# Reshaping a minibinder against a DUF6036 domain-containing protein

The surface covered by this binder was a patchwork of helices, loops and strand edges, with charged side chains scattered among nonpolar ones. It belonged to a DUF6036 domain-containing protein from Acidimicrobiia, and a 94-residue minibinder reached across it with two helices.

The target sequence: MEPLGGREIRDALLELAEKLSRRGVHGRLYIAGGAAMAMAHDTDKYTRDIDAAILEGHSAIISAVGEIAAERHWPRTWLNEQATAYMPTVADPHGRVILDHPALKVVVASREHMLAMKVRAARIADVADTRRLLRNLDLHRVEQVEALVERVFPGEPLGRRQREWLEQLCAASGAGAGDLGS

The starting binder: NEDDEGLTPEERAAKRERRAKRQIREYIERMKGPRKKAEEEQAAQHAAMGFGEEDYQEELKRIARKFEQRPQIFLASLKRQLEREEEADRRREQ

The predicted pose of the binder on its target:
């Protein structure tokens, strides 16, 4: 499957909404990962699949996702439930509604929730996205990010690996001169 | 609703209950994939980046807690769906 840009993702979600409408059901989706970056930040980012959590309409959404996959010759996993594994349990008050169809409401993760999820994952592949989120949220110090992570994941502080990863990112953004004193 | 023609209210309720039980079983089975993928990603990071065994086991526990909590969210959604269907049936009978 070719990687999906924001327009292609939106077109597929509209078709999903139409299929749910014909079945007389209402669905709710929460989108994270690469698709959230592609849709929420007006970037040229592409993704191979949509990491989601289904909040309502589980069976109807799964069925319609399979129908779209067959019709478009896409993998059955073009929209999956992988965000379930890493999303916070608290509500996302700044989540962005990207589709509010009568049959389907789709919210992408806020910058705050995306940053917290990426910092917890602490993956090399996420460095560029994480730096973008730090800039967009005007966050520069580890302590600021730790406070945000505590709000998004209450009672789940960053581990040593995650903190060290974050320290490197925050130091790189503002501190080239600091290396001169060592 | 065409499939519901000729069914008594009791038969429709029983049909809804069987469907709900199937949906619960299917949800539990579907969650095995996302959980396995999350665990595999942690194992790969542990092997590649060399973070300590304690940190690795803590992340596995976080994954387990998430997947213990998710059925409750699903069940709440399913309950709301069933309540809407029951209300729709009552309106048809009026």
């Amino acid at each position: 499957m070719e990687p999906l840009g924001g327009r292609e993702i939106r077109d597929a979600l509209l078709e999903l909404a139409e299929k749910l409408s014909r079945r007389g059901v209402h669905g709710r989706l929460y989108i994270a990962g690469g698709a959230a970056m592609a849709m929420a930040h007006d970037t040229d980012k592409y993704t191979r699949d949509i990491d989601a959590a289904i909040l309502e309409g589980h069976s109807a959404i799964i069925s319609a996702v399979g129908e779209i996959a067959a019709e478009r010759h896409w993998p059955r996993t073009w929209l999956n439930e992988q965000a379930t594994a890493y999303m916070p349990t608290v509500a996302d008050p700044h989540g962005r509604v990207i589709l509010d169809h009568p049959a389907l409401k789709v919210v992408v993760a806020s910058r705050e929730h995306m940053l917290a999820m990426k910092v917890r994952a602490a993956r090399i592949a996420d460095v560029a996205d994480t730096r973008r989120l730090l800039r967009n949220l005007d966050l520069h110090r580890v302590e600021q990010v730790e406070a945000l992570v505590e709000r998004v994941f209450p009672g789940e502080p960053l581990g040593r690996r995650q903190r060290e990863w974050l320290e490197q990112l925050c130091a790189a953004s503002g501190a080239g001169a600091g290396d001169l004193g060592s | 609703n065409e499939d519901d023609e000729g069914l008594t209210p009791e038969e429709r309720a029983a049909k809804r209950e069987r469907r709900a039980k199937r949906q619960i079983r299917e949800y539990i089975e579907r969650m095995k994939g996302p959980r396995k993928k999350a665990e595999e990603e942690q194992a790969a990071q542990h092997a590649a980046m060399g973070f300590g065994e304690e940190d690795y086991q803590e992340e596995l526990k976080r994954i387990a807690r998430k997947f213990e909590q998710r059925p409750q969210i699903f069940l709440a959604s399913l309950k709301r769906q069933l309540e809407r269907e029951e209300e729709a049936d009552r309106r048809r009978e009026q």

Every structure and every change in binding that follows was predicted by a computational model, and none was observed in an experiment. Each variant was compared with the template, meaning the best design up to that point. All substitutions were in the binder.

## Y27M and R70Y

In silico, Y27M with R70Y lowered affinity for the target. Tyr27, in the binder's first helix, had rested against target His58, whereas methionine found no lasting partner. Arg70, in the second helix, had hydrogen-bonded to the backbone of target Thr84 and Met87, whereas tyrosine merely leaned on Thr84. Either loss could have mattered, and the starting design remained the template.

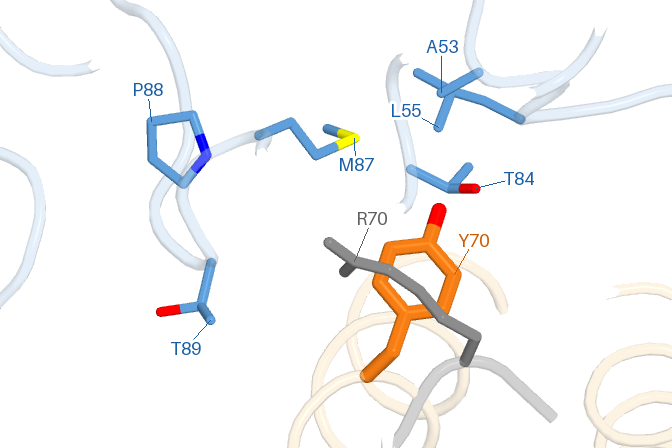
R70Y is shown near target Thr84, Met87 and Thr89, with the old side chain gray, the new one orange and target residues blue. The close-ups each come from a single predicted structure, whose polar contacts are dashed; some don't hold up in repeat predictions, and the text doesn't count them.

## R70K

Next came R70K alone, and predicted binding was greatly diminished. The model could no longer place the binder with confidence. Lysine keeps the charge but lacks arginine's broad array of hydrogen-bond donors, which may have mattered at target Thr84 and Met87 in this template.

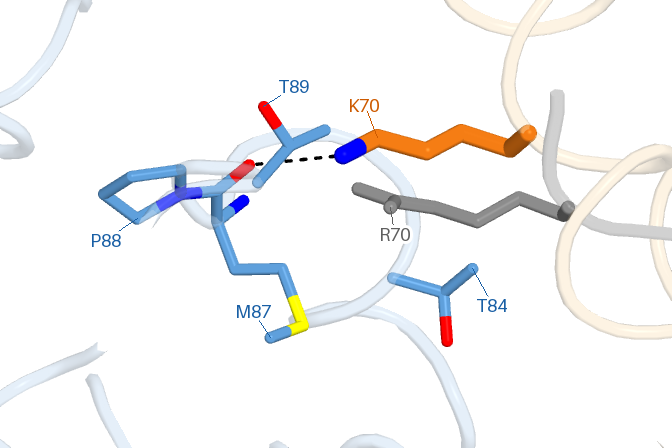
R70K is shown beside target Thr84 and Met87.

## Q23E and Q45E

The model said that Q23E with Q45E strengthened the interface. Both lay in the first helix. Binder residue 23 eased away from target Ser59, while residue 45 traded hydrogen bonds with target Ala121 and Arg161 for packing against Arg123 and a bond to the Ile124 backbone. An acid plausibly suited this arginine-rich patch, although neither substitution was tested alone. This became the template.

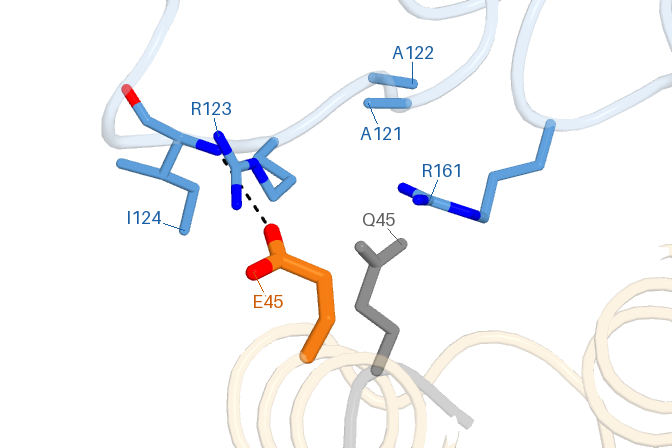
Q45E is shown among target Ala121, Arg123, Ile124 and Arg161.

## K37R and R70K

In silico, K37R with R70K left affinity about the same, so the template stayed. Binder residue 37, in the first helix, still lay against target Gln82. Lys70 hydrogen-bonded to target Thr84, though not to Met87. Lysine was thus tolerated here, perhaps owing to the new template or to Arg37.

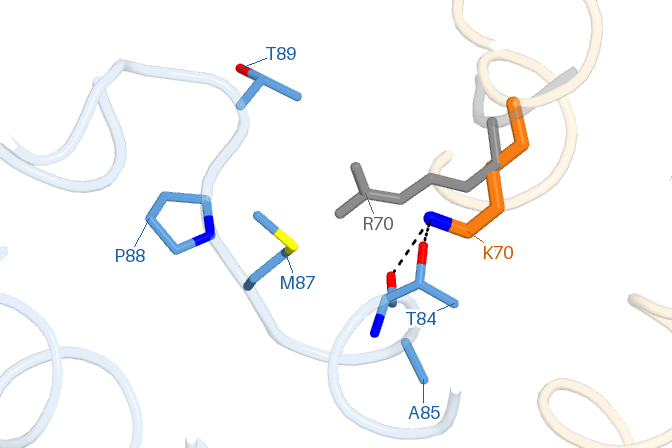
R70K is shown with target Thr84, Ala85 and Met87.

## R30V and E59Q

With R30V and E59Q, predicted binding fell sharply, and no reliable complex emerged. Binder Arg30, in the first helix, had packed against target Ile62 and formed a salt bridge with Glu81. Binder Glu59, in the second, had hydrogen-bonded to target Gln162. Both charges vanished together, so the blame could not be divided.

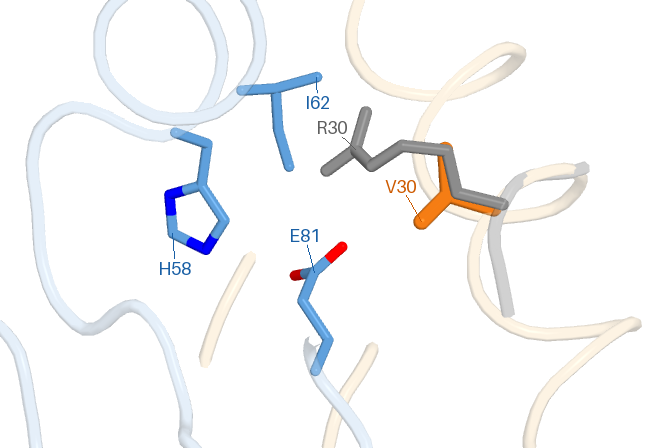
R30V is overlaid on the template's pose near target His58, Ile62 and Glu81.

## K37E and D55S

According to the model, K37E with D55S weakened the interface, and the pair was dropped. Binder residue 37 still touched target Gln82, and residue 55, in the second helix, still only grazed target Arg161. Binder Glu45 lost its bond to the target's Ile124 backbone, but that had also happened in the harmless K37R and R70K variant. The contacts offered no clear explanation.

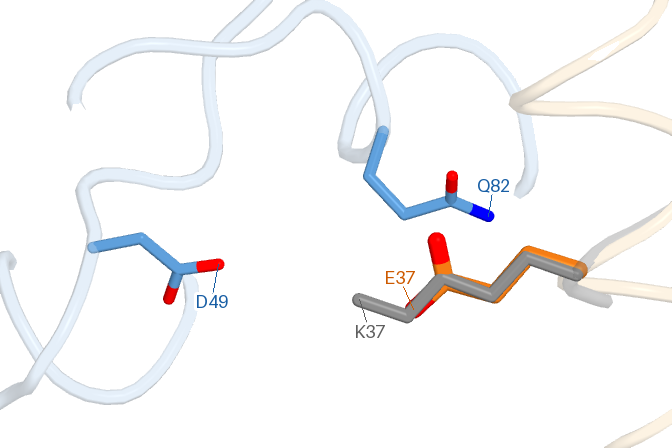
K37E is shown beside target Asp49 and Gln82.

## F67A

In silico, F67A raised affinity. Phe67, in the second helix, had packed against target Ala85, and alanine made no persistent contact. New contacts appeared along the binder's first helix: Ala38 met target Tyr86, Gln42 bonded to the Ala121 backbone, and His46 bonded to Arg161. Removing the bulky ring may have let that helix settle closer. This variant became the template.

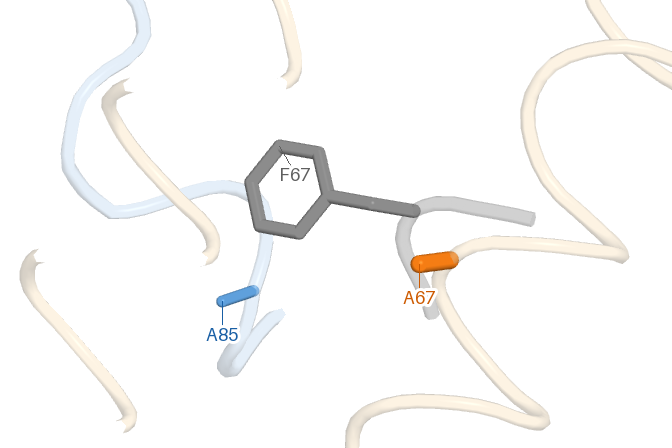
F67A is shown next to target Ala85.

## E41D

When E41D was examined, predicted binding was essentially unaffected, and the template was retained. In the first helix, the shorter acid gave up a hydrogen bond to target Tyr86 but kept the salt bridge with Arg123. That suggested the charge mattered more than the reach.

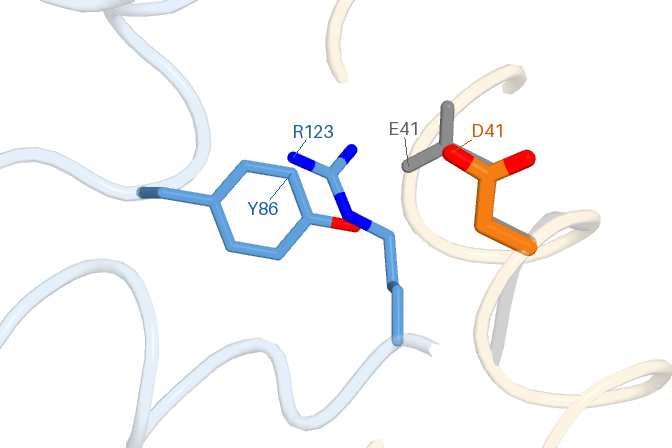
E41D is shown with target Tyr86 and Arg123.

## R62D

The model said that R62D weakened the interface, so it was not kept. In the second helix, it replaced a like-charge encounter with target Arg120 by a salt bridge. However, the bond to the target's Pro157 backbone disappeared, binder Lys66 now sat near Arg120, and binder Arg70 lost its hold on target Thr84 and Met87. One attractive charge pair apparently could not pay for that rearrangement.

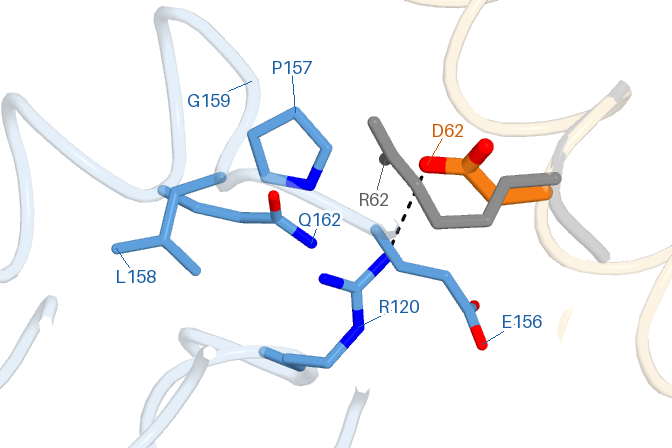
R62D is shown near target Arg120, Glu156 and Pro157.

## A38M and Q69E

In silico, A38M with Q69E lowered affinity. Binder Met38 reached target Ala85 as well as Tyr86. Glu69, in the second helix, gained a hydrogen bond to target Thr89 but brought its negative charge close to Glu156. Repulsion there, or crowding by methionine, might have outweighed the new contacts, and neither substitution went forward.

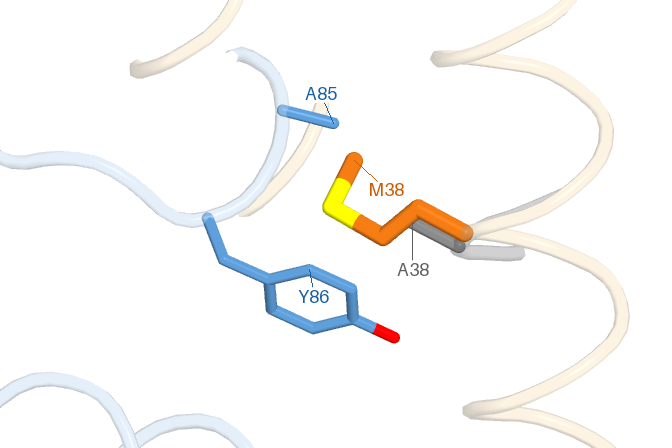
A38M is shown against target Ala85 and Tyr86.

## E59H and I73V

With E59H and I73V, predicted binding was severely diminished, and the binder's placement became uncertain. In the template's second helix, Glu59 had bonded to target Gln162 and Ile73 had packed against Thr89. Losing the acid seemed the more drastic change, but trimming isoleucine could also have contributed.

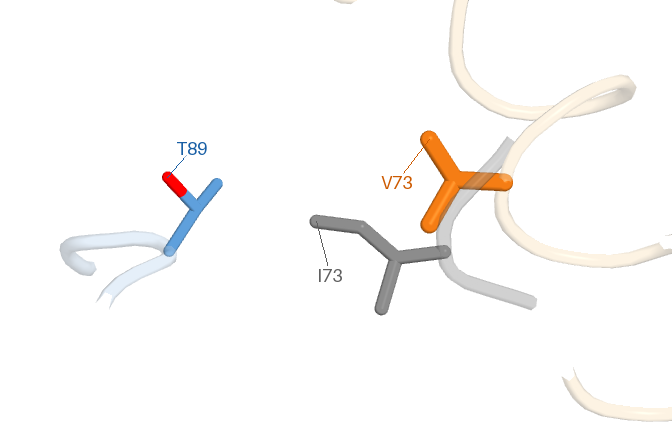
I73V is overlaid on the template's pose beside target Thr89.

## R30L and Q42G

The model found that R30L with Q42G greatly weakened the interface, leaving no trustworthy arrangement. Leucine could not reproduce binder Arg30's salt bridge with target Glu81. Glycine removed the side chain that had bonded to target Tyr86, Ala121 and Arg161, and it also tends to destabilize helices. Either substitution might have been enough.

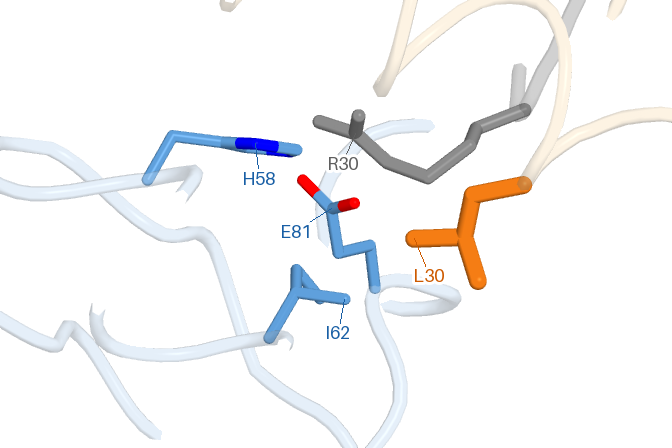
R30L is shown near target His58, Ile62 and Glu81.

## E59K and K66H

In silico, E59K with K66H cut affinity steeply, and the complex could not be modelled convincingly. Lysine reversed the charge of the binder residue facing target Gln162, close to several target arginines. Histidine, also in the second helix, replaced the lysine that had paired with target Glu156. Every variant lacking binder Glu59 had now fared very poorly, though always with a second substitution.

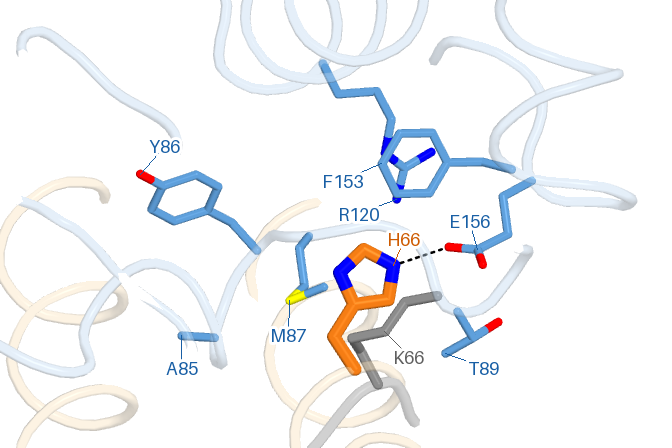
K66H is shown among target Ala85, Met87, Phe153 and Glu156.

## Q42Y

When Q42Y was examined, predicted binding was diminished. Tyrosine still packed against target Tyr86, but it lost glutamine's hydrogen bonds to Tyr86, Arg161 and the Ala121 backbone. Binder Glu45 and Arg30 lost polar contacts too. This position seemed to need a slim amide able to both donate and accept hydrogen bonds, and Gln42 stayed.

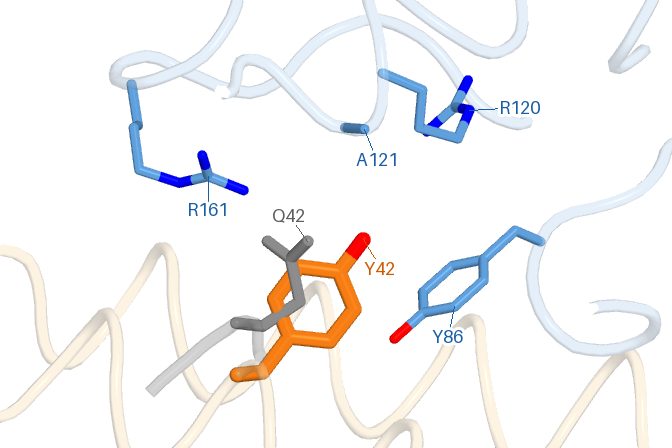
Q42Y is shown with target Tyr86, Ala121 and Arg161.

## E41L and H46Y

The model said that E41L with H46Y badly weakened the interface, and it gave no dependable binding geometry. Leucine removed the binder's salt bridge with target Arg123, which aspartate had preserved. Tyrosine put a larger ring where binder His46 had bonded to target Arg161. Their separate effects remained unknown.

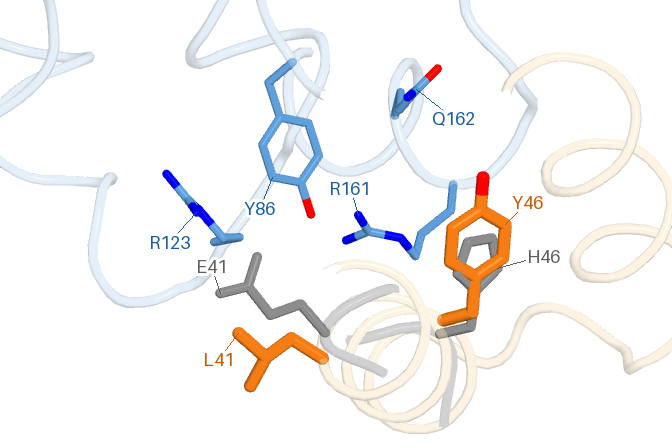
E41L and H46Y are overlaid on the template's pose near target Tyr86, Arg123 and Arg161.

## R70F

In silico, R70F raised affinity, and it was carried forward. Phenylalanine gave up arginine's backbone hydrogen bonds but packed against target Ala53, Thr84, Met87 and Thr89. Binder Lys66 took over bonding to the Met87 backbone and also reached target Phe153. The ring appeared to fill a largely nonpolar nook. Tyrosine had not done so, but it carried a hydroxyl and had been tried with Y27M in a template that still held Phe67.

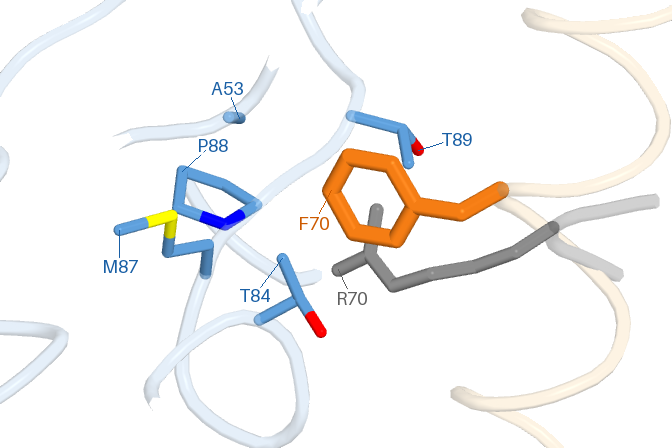
R70F is shown among target Ala53, Thr84, Met87 and Thr89.

## What this target wants from a binder

The best design combined Q23E, Q45E, F67A and R70F. It was predicted to bind far better than the starting design, with a confidently modelled interface.

Its sequence: NEDDEGLTPEERAAKRERRAKREIREYIERMKGPRKKAEEEQAAEHAAMGFGEEDYQEELKRIARKAEQFPQIFLASLKRQLEREEEADRRREQ

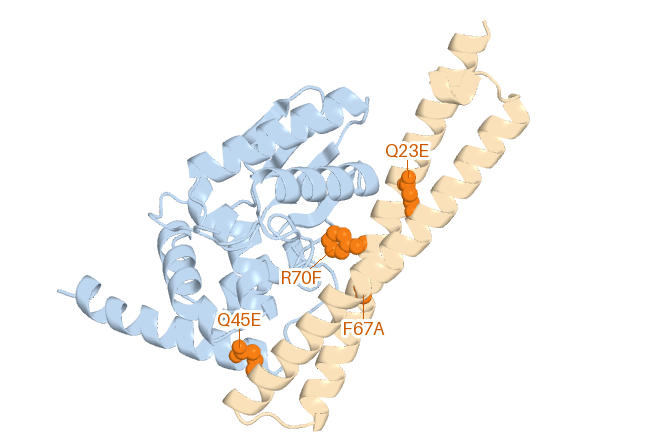
The final complex is shown with the target pale blue, the binder pale orange and side chains that differ from the start as orange spheres.

Along the first helix, the predictions favored polar side chains facing the target's arginine-rich patch: an acid at binder position 41 for Arg123, and glutamine at 42 for Tyr86, Ala121 and Arg161. Along the second, they favored a small alanine at 67 and phenylalanine at 70, the latter nestled between target Ala53, Thr84, Met87 and Thr89.

Other preferences rested on paired substitutions and were less certain. These were binder Glu45 near target Arg123, adopted together with Glu23, along with binder Tyr27 against target His58, Arg30 against Glu81, His46 against Arg161, Glu59 against Gln162, and Lys66 against Glu156.

The predictions argued against a bulky ring at binder position 42, aspartate at 62, and, more tentatively, an acid at 69 or removing the charges at 30 and 59. They favored substitutions that let the whole interface fit, since a new salt bridge could accompany weaker predicted binding and a lost contact could accompany stronger.